Engineer: The target is bacterial peptide methionine sulfoxide reductase MsrA.

Target sequence: MKKEIVVAGGCFWGVQEYYRRLKGVEETRVGYAQGSLENPNYVQVKRQISGHAECVRIVYDTDQITLEQLFDHLFRIIDPTSLNCQGNDVGTSYRTGIYPACAEDEAIARQFVAERQKDYDRPIVTEVERLVCFYDAEQEHQDYLVRHPQGYCHVDFSVMLPQERKA

Starting minibinder sequence: GREEVIERIVDIFKGQKDDKGLSFEELHELTWAVVYENANIFTKAVEDEVFKRIKSRLGDLAASKFLAVMNQ

Backbone model:
């Protein structure tokens, strides 16, 4: 069965590339989510007044990877206690989050975060909210690190185990 | 176009190699003026290229100031 989840882990270039490599992830799109400004562009989001976070929309096969595994992978590539800052990027558009489309998935996300709090001395600030909106980012940002492997990336890909990666 | 915008912003930071150029307020004002004027082409890819050129040509201090300008 195919399902979707939207996540935020800082700059969406590295987050997209990480999930693109995962076994069971079928599609990824980068975009802007959870803000009030319609059809935003990068400059509007970068000014931190749009309310949007940089996000990745993930389509996954539930027979190959679970929602909890997708959240585990998110937590491997972010600092979930870092408020509005990942890598070089600072601001509310670089906040971390999990944005489920339904109540069942929201419950799973909230339980995941609650259980993971035990692994951190500081509060987890990764938000869990029902998805309100998602706007595709500019086409040049889609699959950016595939075309530009030397582009900015805050993600350490070595945290993905060989058996978790697509063949 | 894109290349001109990149080089205009890099040029704003040229005195920062030795921490002897424009003030933070001046860097912020001038940089964001260029960004807003060119909002139709200023993307994260353009920002990343500016960062890389500043770092390569002007060093880590200048590059950290550019990050601070873009993050504030």
């Amino acid at each position: 069965m195919k399902k979707e989840i939207v996540v935020a882990g800082g700059c969406f270039w590295g987050v997209q590339e990480y999930y693109r490599r995962l076994k069971g992830v079928e599609e990824t799109r980068v975009g802007y989510a959870q803000g009030s400004l319609e059809n935003p562009n990068y400059v509007q989001v970068k000014r931190q007044i749009s309310g949007h976070a940089e996000c990745v929309r993930i389509v996954y096969d539930t027979d190959q990877i679970t929602l909890e595994q997708l959240f585990d992978h998110l937590f491997r590539i972010i600092d979930p206690t870092s408020l509005n800052c990942q890598g070089n990027d600072v601001g509310t558009s670089y906040r971390t989050g999990i944005y489920p489309a339904c109540a069942e998935d929201e419950a799973i996300a909230r339980q995941f975060v609650a259980e993971r709090q035990k692994d951190y001395d500081r509060p987890i600030v990764t938000e869990v909210e029902r998805l309100v909106c998602f706007y595709d980012a500019e086409q040049e940002h889609q699959d950016y690190l595939v075309r530009h492997p030397q582009g900015y990336c805050h993600v350490d890909f070595s945290v993905m185990l060989p058996q978790e990666r697509k063949a | 176009g894109r290349e001109e915008v990149i080089e205009r912003i890099v040029d704003i930071f040229k005195g920062q190699k030795d921490d002897k150029g424009l003030s933070f307020e001046e860097l912020h004002e001038l940089t964001w003026a260029v960004v807003y004027e060119n909002a139709n082409i200023f993307t994260k890819a353009v920002e990343d290229e500016v960062f890389k050129r500043i770092k390569s040509r002007l060093g880590d201090l200048a590059a950290s100031k550019f990050l601070a300008v873009m993050n504030q």

Analyst: All structures and binding effects here come from computation, not measurement.

Engineer: Does the binder mutation T43K improve binding to the target?

Analyst: No, it is a large predicted regression. In the starting design, our template, T43 sits in a loop, lying against target E140 and hydrogen bonding to it. Lysine might seem a natural partner for that glutamate, but the candidate has no reliable bound structure. The short hydroxyl side chain may matter more than an opposite charge.

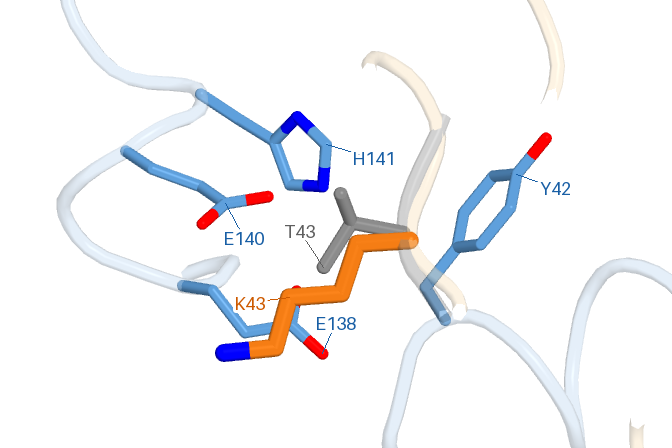
T43K is shown with the old side chain in gray, the new one in orange, and target Y42, E138, E140 and H141 in blue. Each close-up shows one of several predicted models, with close polar atoms joined by dashes; the discussion ignores those that don't recur across predictions.

Engineer: Is N71W favourable or unfavourable for binding?

Analyst: Strongly unfavourable, as modelled. Binder N71, on helix 4, hydrogen bonds to target K46 and the backbone of target N88, and touches target V90. With tryptophan, the binder's placement is uncertain. A bulky ring probably cannot reproduce the small amide's bonds.

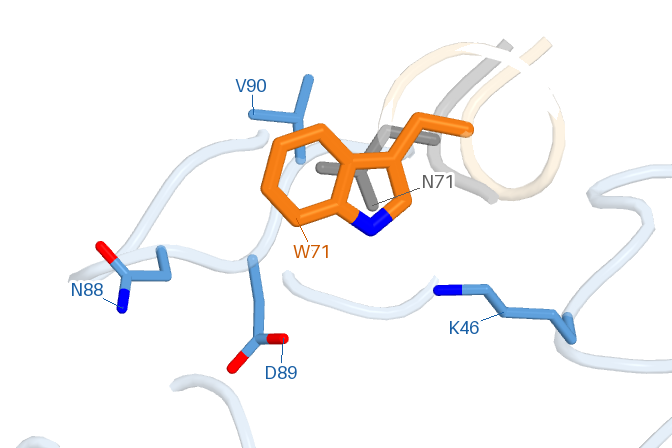
N71W is shown with target K46, N88, D89 and V90.

Engineer: Does a candidate with K44Y and L67S bind more tightly or more loosely than the template?

Analyst: Much more loosely, by prediction. Binder K44, on helix 3, nestles among target C11, W13, Y42 and H141 and hydrogen bonds to target Y94. Binder L67, on helix 4, rests against target N88. No dependable complex emerges, and this pair alone cannot show which mutation is responsible.

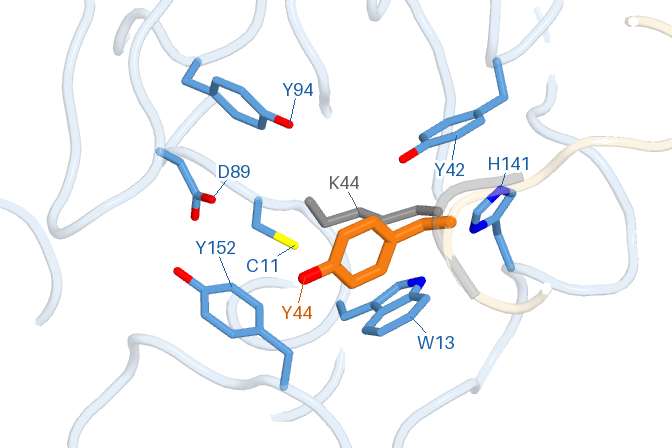
K44Y is shown with target residues including C11, W13, Y42, Y94 and H141.

Engineer: Is T43Y expected to enhance or reduce affinity?

Analyst: It is expected to reduce it. The tyrosine touches target E138 and E140, and binder K44 gains contact with target Y152, but the hydrogen bond to E140 disappears. Together with T43K, this suggests that threonine's well-placed hydroxyl is worth more than extra reach.

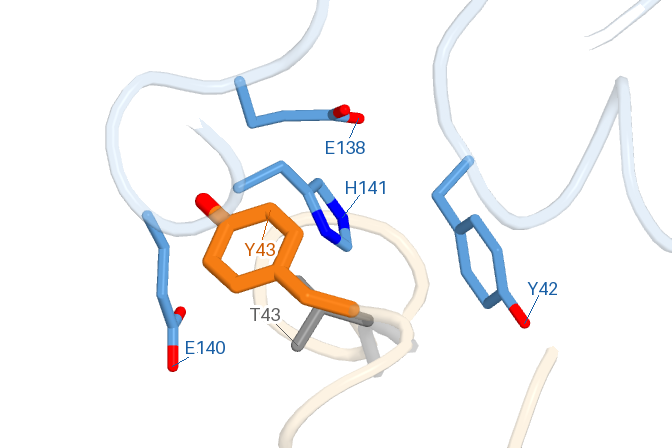
T43Y is shown with target Y42, E138, E140 and H141.

Engineer: Is W32Y with Y36R good or bad news for binding?

Analyst: Very bad news, according to the prediction. On binder helix 2, W32 lies against target K46 and R47, while binder Y36 touches target V43 and R47 and hydrogen bonds to the latter. The candidate cannot be placed reliably. A smaller ring and an added positive charge beside basic target residues could each contribute.

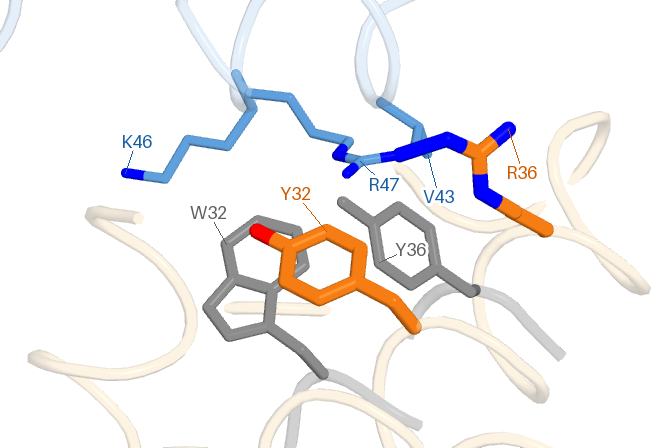
W32Y and Y36R are shown with target V43, K46 and R47.

Engineer: Does K44H represent an improvement?

Analyst: No, a predicted regression. Its bound arrangement is too uncertain to describe. Histidine is shorter than lysine and mostly uncharged, so it may be unable to run past the target's aromatic rings and bond to target Y94.

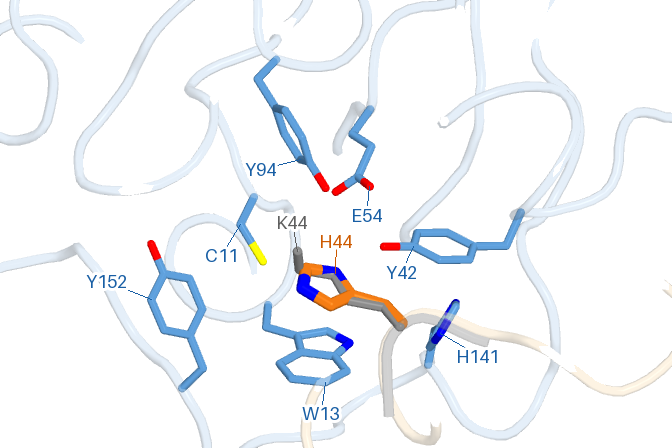
K44H is shown with target residues including W13, Y42, E54, Y94 and H141.

Engineer: Is E47W with M70E favourable or unfavourable?

Analyst: Highly unfavourable in the prediction. Binder E47, on helix 3, hydrogen bonds to target Y42 and forms a salt bridge with target K46, which binder M70 also touches from helix 4. The candidate lacks a trustworthy bound structure. Moving the acid to position 70 apparently does not replace that arrangement, though the mutations' effects are entangled.

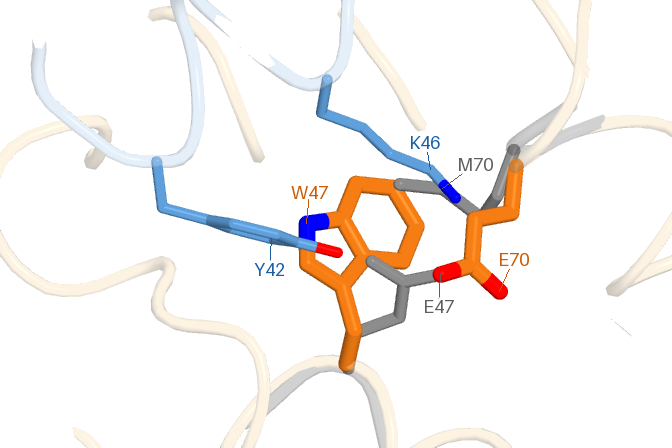
E47W and M70E are laid onto the template's pose, with target Y42 and K46.

Engineer: Does A45Q make binding tighter or looser?

Analyst: Far looser, as computed. Binder A45, on helix 3, sits against target W13 and Y144. Glutamine leaves the binding mode unresolved, perhaps because a polar amide is a poor match for that aromatic surface.

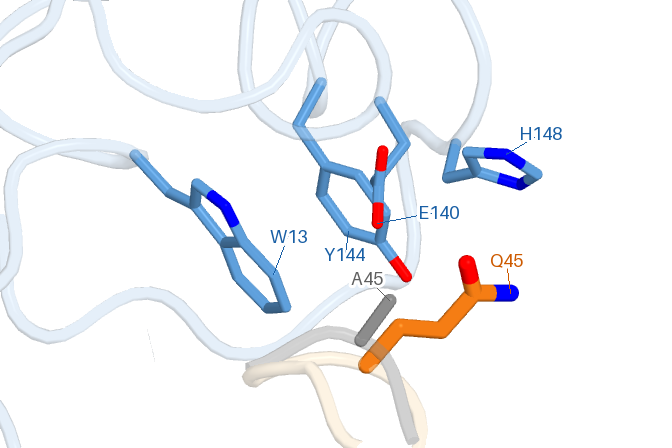
A45Q is shown with target W13, E140, Y144 and H148.

Engineer: Should E47A enhance or reduce affinity?

Analyst: It is expected to reduce it sharply. No credible complex is predicted, and alanine cannot supply the hydrogen bond to target Y42 or the salt bridge to target K46. Since binder M70 is unchanged, the glutamate appears important in itself.

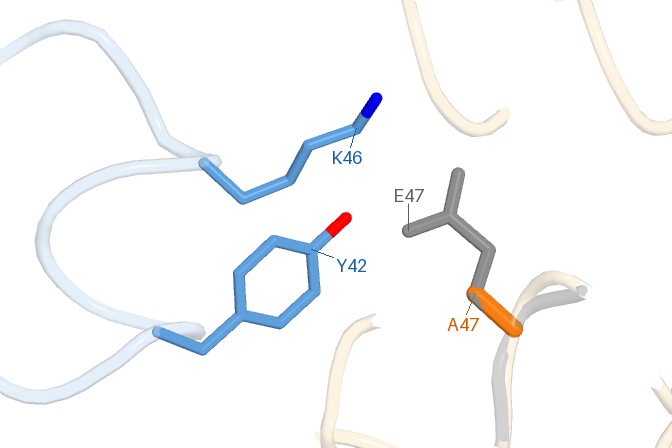
E47A is laid onto the template's pose, with target Y42 and K46.

Engineer: Is R2H with K44M good or bad news?

Analyst: Very bad news for predicted binding. Binder R2, on helix 1, forms a salt bridge with target E140, which histidine is unlikely to keep. Methionine resembles binder K44 in shape but lacks the amine that bonds to target Y94. The candidate's placement is unclear, and either loss could matter.

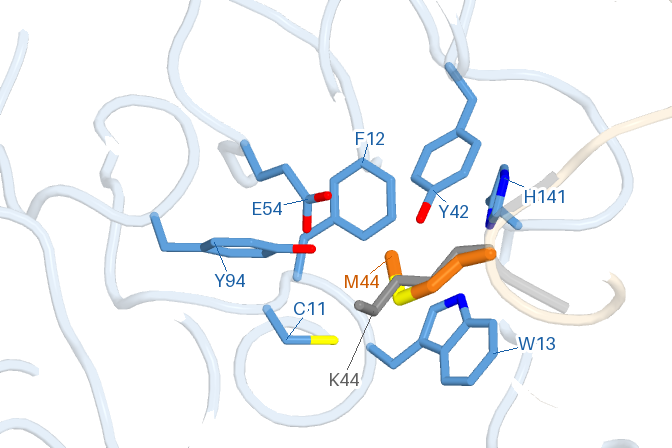
K44M is shown with target residues including C11, F12, W13, E54 and Y94.

Engineer: Does A45R improve on the template?

Analyst: No, it is a large computed regression, without a dependable bound geometry. Like glutamine, arginine brings a polar end to where alanine meets target W13 and Y144, and burying it there may be costly.

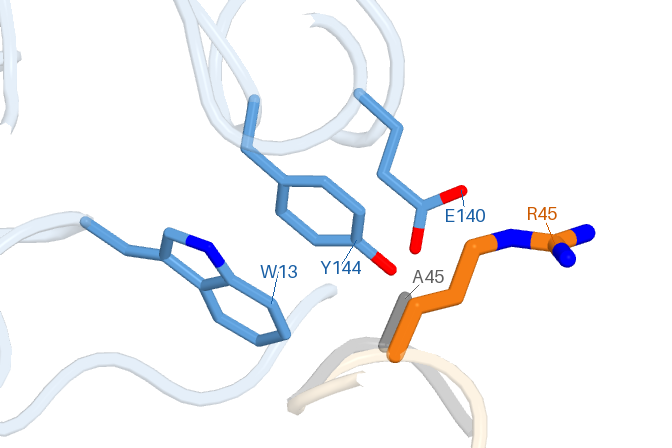
A45R is shown with target W13, E140 and Y144.

Engineer: Is W32Y alone favourable or unfavourable?

Analyst: Strongly unfavourable by prediction, even without Y36R. The new contacts cannot be established. I infer that tryptophan's broad ring covers the long side chains of target K46 and R47 in a way that tyrosine cannot.

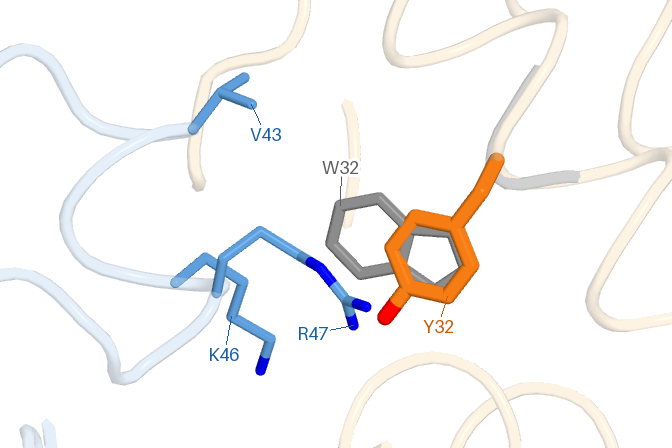
W32Y is laid onto the template's pose, with target V43, K46 and R47.

Engineer: With K44Y alone, is binding tighter or looser?

Analyst: Much looser in the model, so the earlier setback does not require L67S. Again the binder has no settled position. A rigid ring may fit poorly where lysine threads among target C11, W13, Y42 and H141.

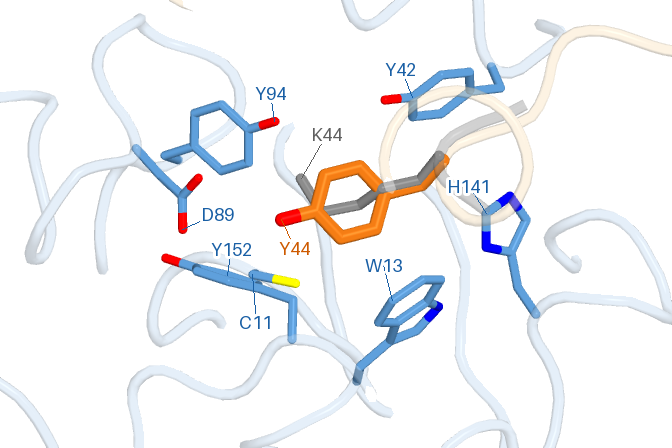
K44Y is shown with target residues including C11, W13, Y42, D89 and H141.

Engineer: Is Y36W with K44I expected to enhance or reduce affinity?

Analyst: It is expected to reduce it greatly. The pair replaces the side chains that hydrogen bond to target R47 and Y94, and no reliable complex results. Losing the lysine is a plausible cause given the other candidates, but the effect of Y36W is not isolated.

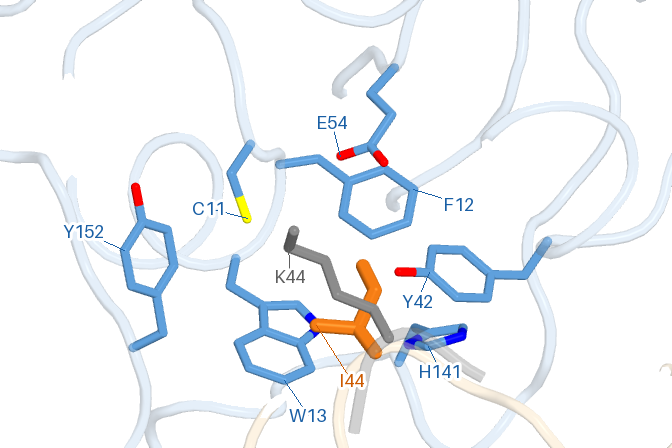
K44I is shown with target residues including F12, W13, Y42, E54 and H141.

Engineer: Is A45I good or bad news for binding?

Analyst: Good news: predicted binding improves, and this candidate becomes the template. Isoleucine keeps alanine's contacts with target W13 and Y144 and also reaches target E140 and H141. Considering glutamine and arginine too, the site seems to accept more bulk when it is compact and nonpolar.

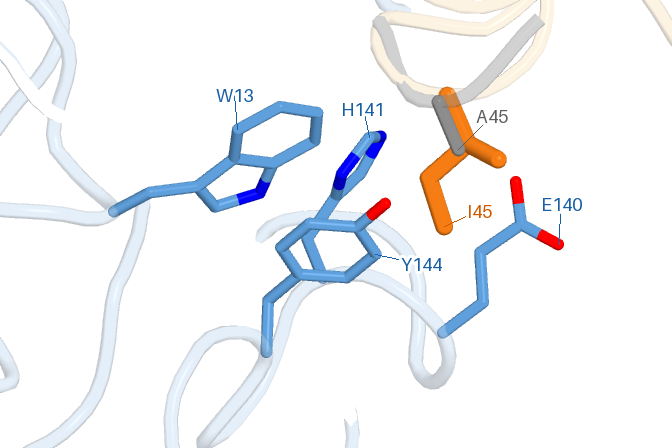
A45I is shown with target W13, E140, H141 and Y144.

Engineer: Does K44F with Q72E improve on that template?

Analyst: No, it is a large predicted regression. In this template, binder K44 keeps its earlier partners, also touches target F12, and forms a salt bridge with target E54, which phenylalanine cannot do. Binder Q72, in the terminal loop, hydrogen bonds through its backbone to target R47. The candidate's contacts are uncertain. A backbone bond need not depend on the side chain, so K44F is the likelier cause, though this is unproven.

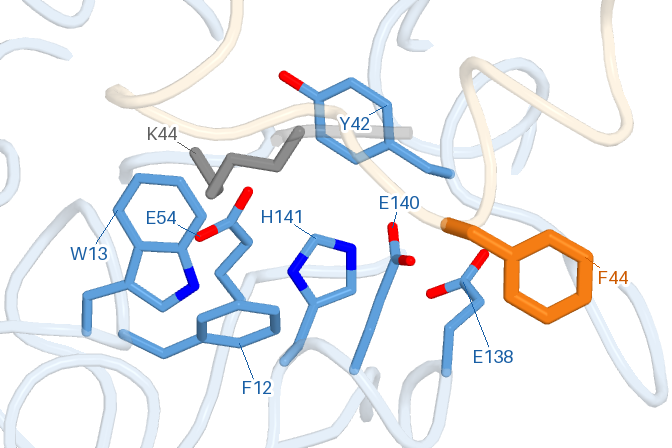
K44F is laid onto the template's pose, with target residues including F12, W13, Y42, E54 and H141.

Engineer: Is Y36E with D48H favourable or unfavourable?

Analyst: Favourable, as predicted, and both join A45I in the template. Binder E36 trades tyrosine's contacts with target V43 and R47 for a salt bridge to R47, matching that residue's positive charge. On helix 3, binder H48 keeps aspartate's contact with target W13 and also lies against target Y152, plausibly suiting these aromatic neighbours. The backbone bond from binder Q72 to target R47 is lost. Neither mutation can take the credit alone.

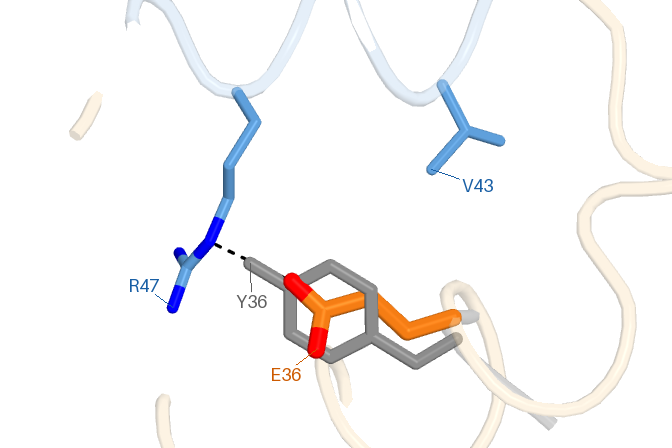
Y36E is shown with target V43 and R47.

Engineer: Does K44M on this template bind more tightly or more loosely?

Analyst: Far more loosely, by prediction, so the template stands. Methionine still fits among target C11, F12, W13, Y42 and H141, and makes a backbone hydrogen bond to H141. However, the salt bridge to target E54 and the hydrogen bond to target Y94 vanish. Filling the pocket therefore seems insufficient without lysine's charged tip.

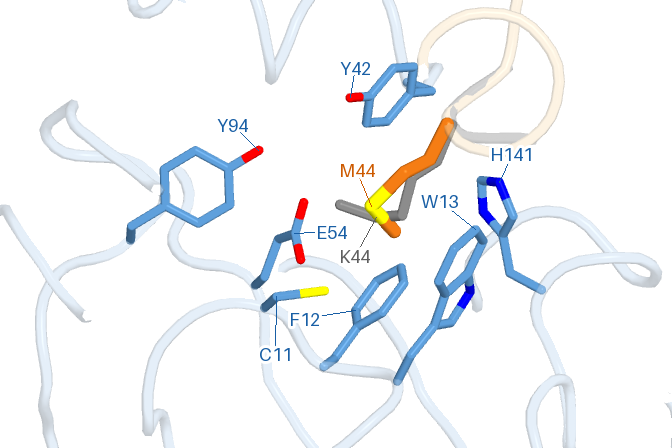
K44M is shown with target C11, F12, W13, Y42, E54, Y94 and H141.

Engineer: Which design is best overall?

Analyst: The one carrying Y36E, A45I and D48H. Its predicted binding is far better than the starting design's, and its interface is modelled with confidence.

Final sequence: GREEVIERIVDIFKGQKDDKGLSFEELHELTWAVVEENANIFTKIVEHEVFKRIKSRLGDLAASKFLAVMNQ

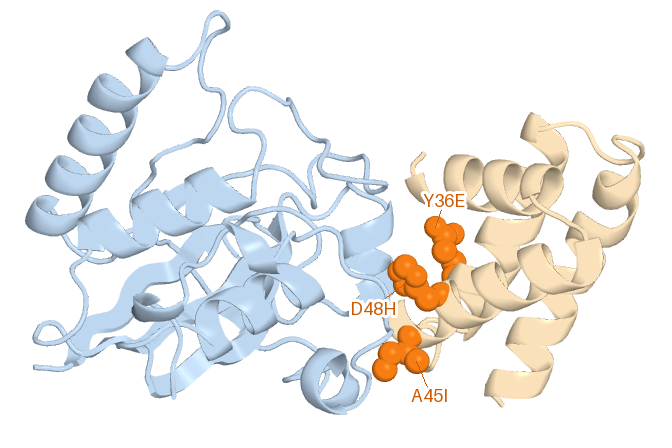
The whole final complex is shown with the target in pale blue, the binder in pale orange, and side chains that differ from the start as orange spheres.

Engineer: What does this target want from a binder?

Analyst: The predictions favour lysine at binder position 44, reaching through an aromatic pocket to target E54 and Y94. Beside it, they favour threonine at 43 to hydrogen bond with target E140, a compact hydrophobe such as isoleucine at 45 against target W13 and Y144, and glutamate at 47 for target Y42 and K46.

Farther out, they favour tryptophan at binder position 32 across target K46 and R47, and asparagine at 71 for target K46 and N88. Glutamate at 36, facing target R47, and histidine at 48, against target W13 and Y152, are supported only as a pair.

They argue against rings or uncharged chains at binder position 44, long polar side chains at 45, removing the acid at 47, shrinking the ring at 32, and trading the small hydrogen-bonding side chains at 43 and 71 for larger ones.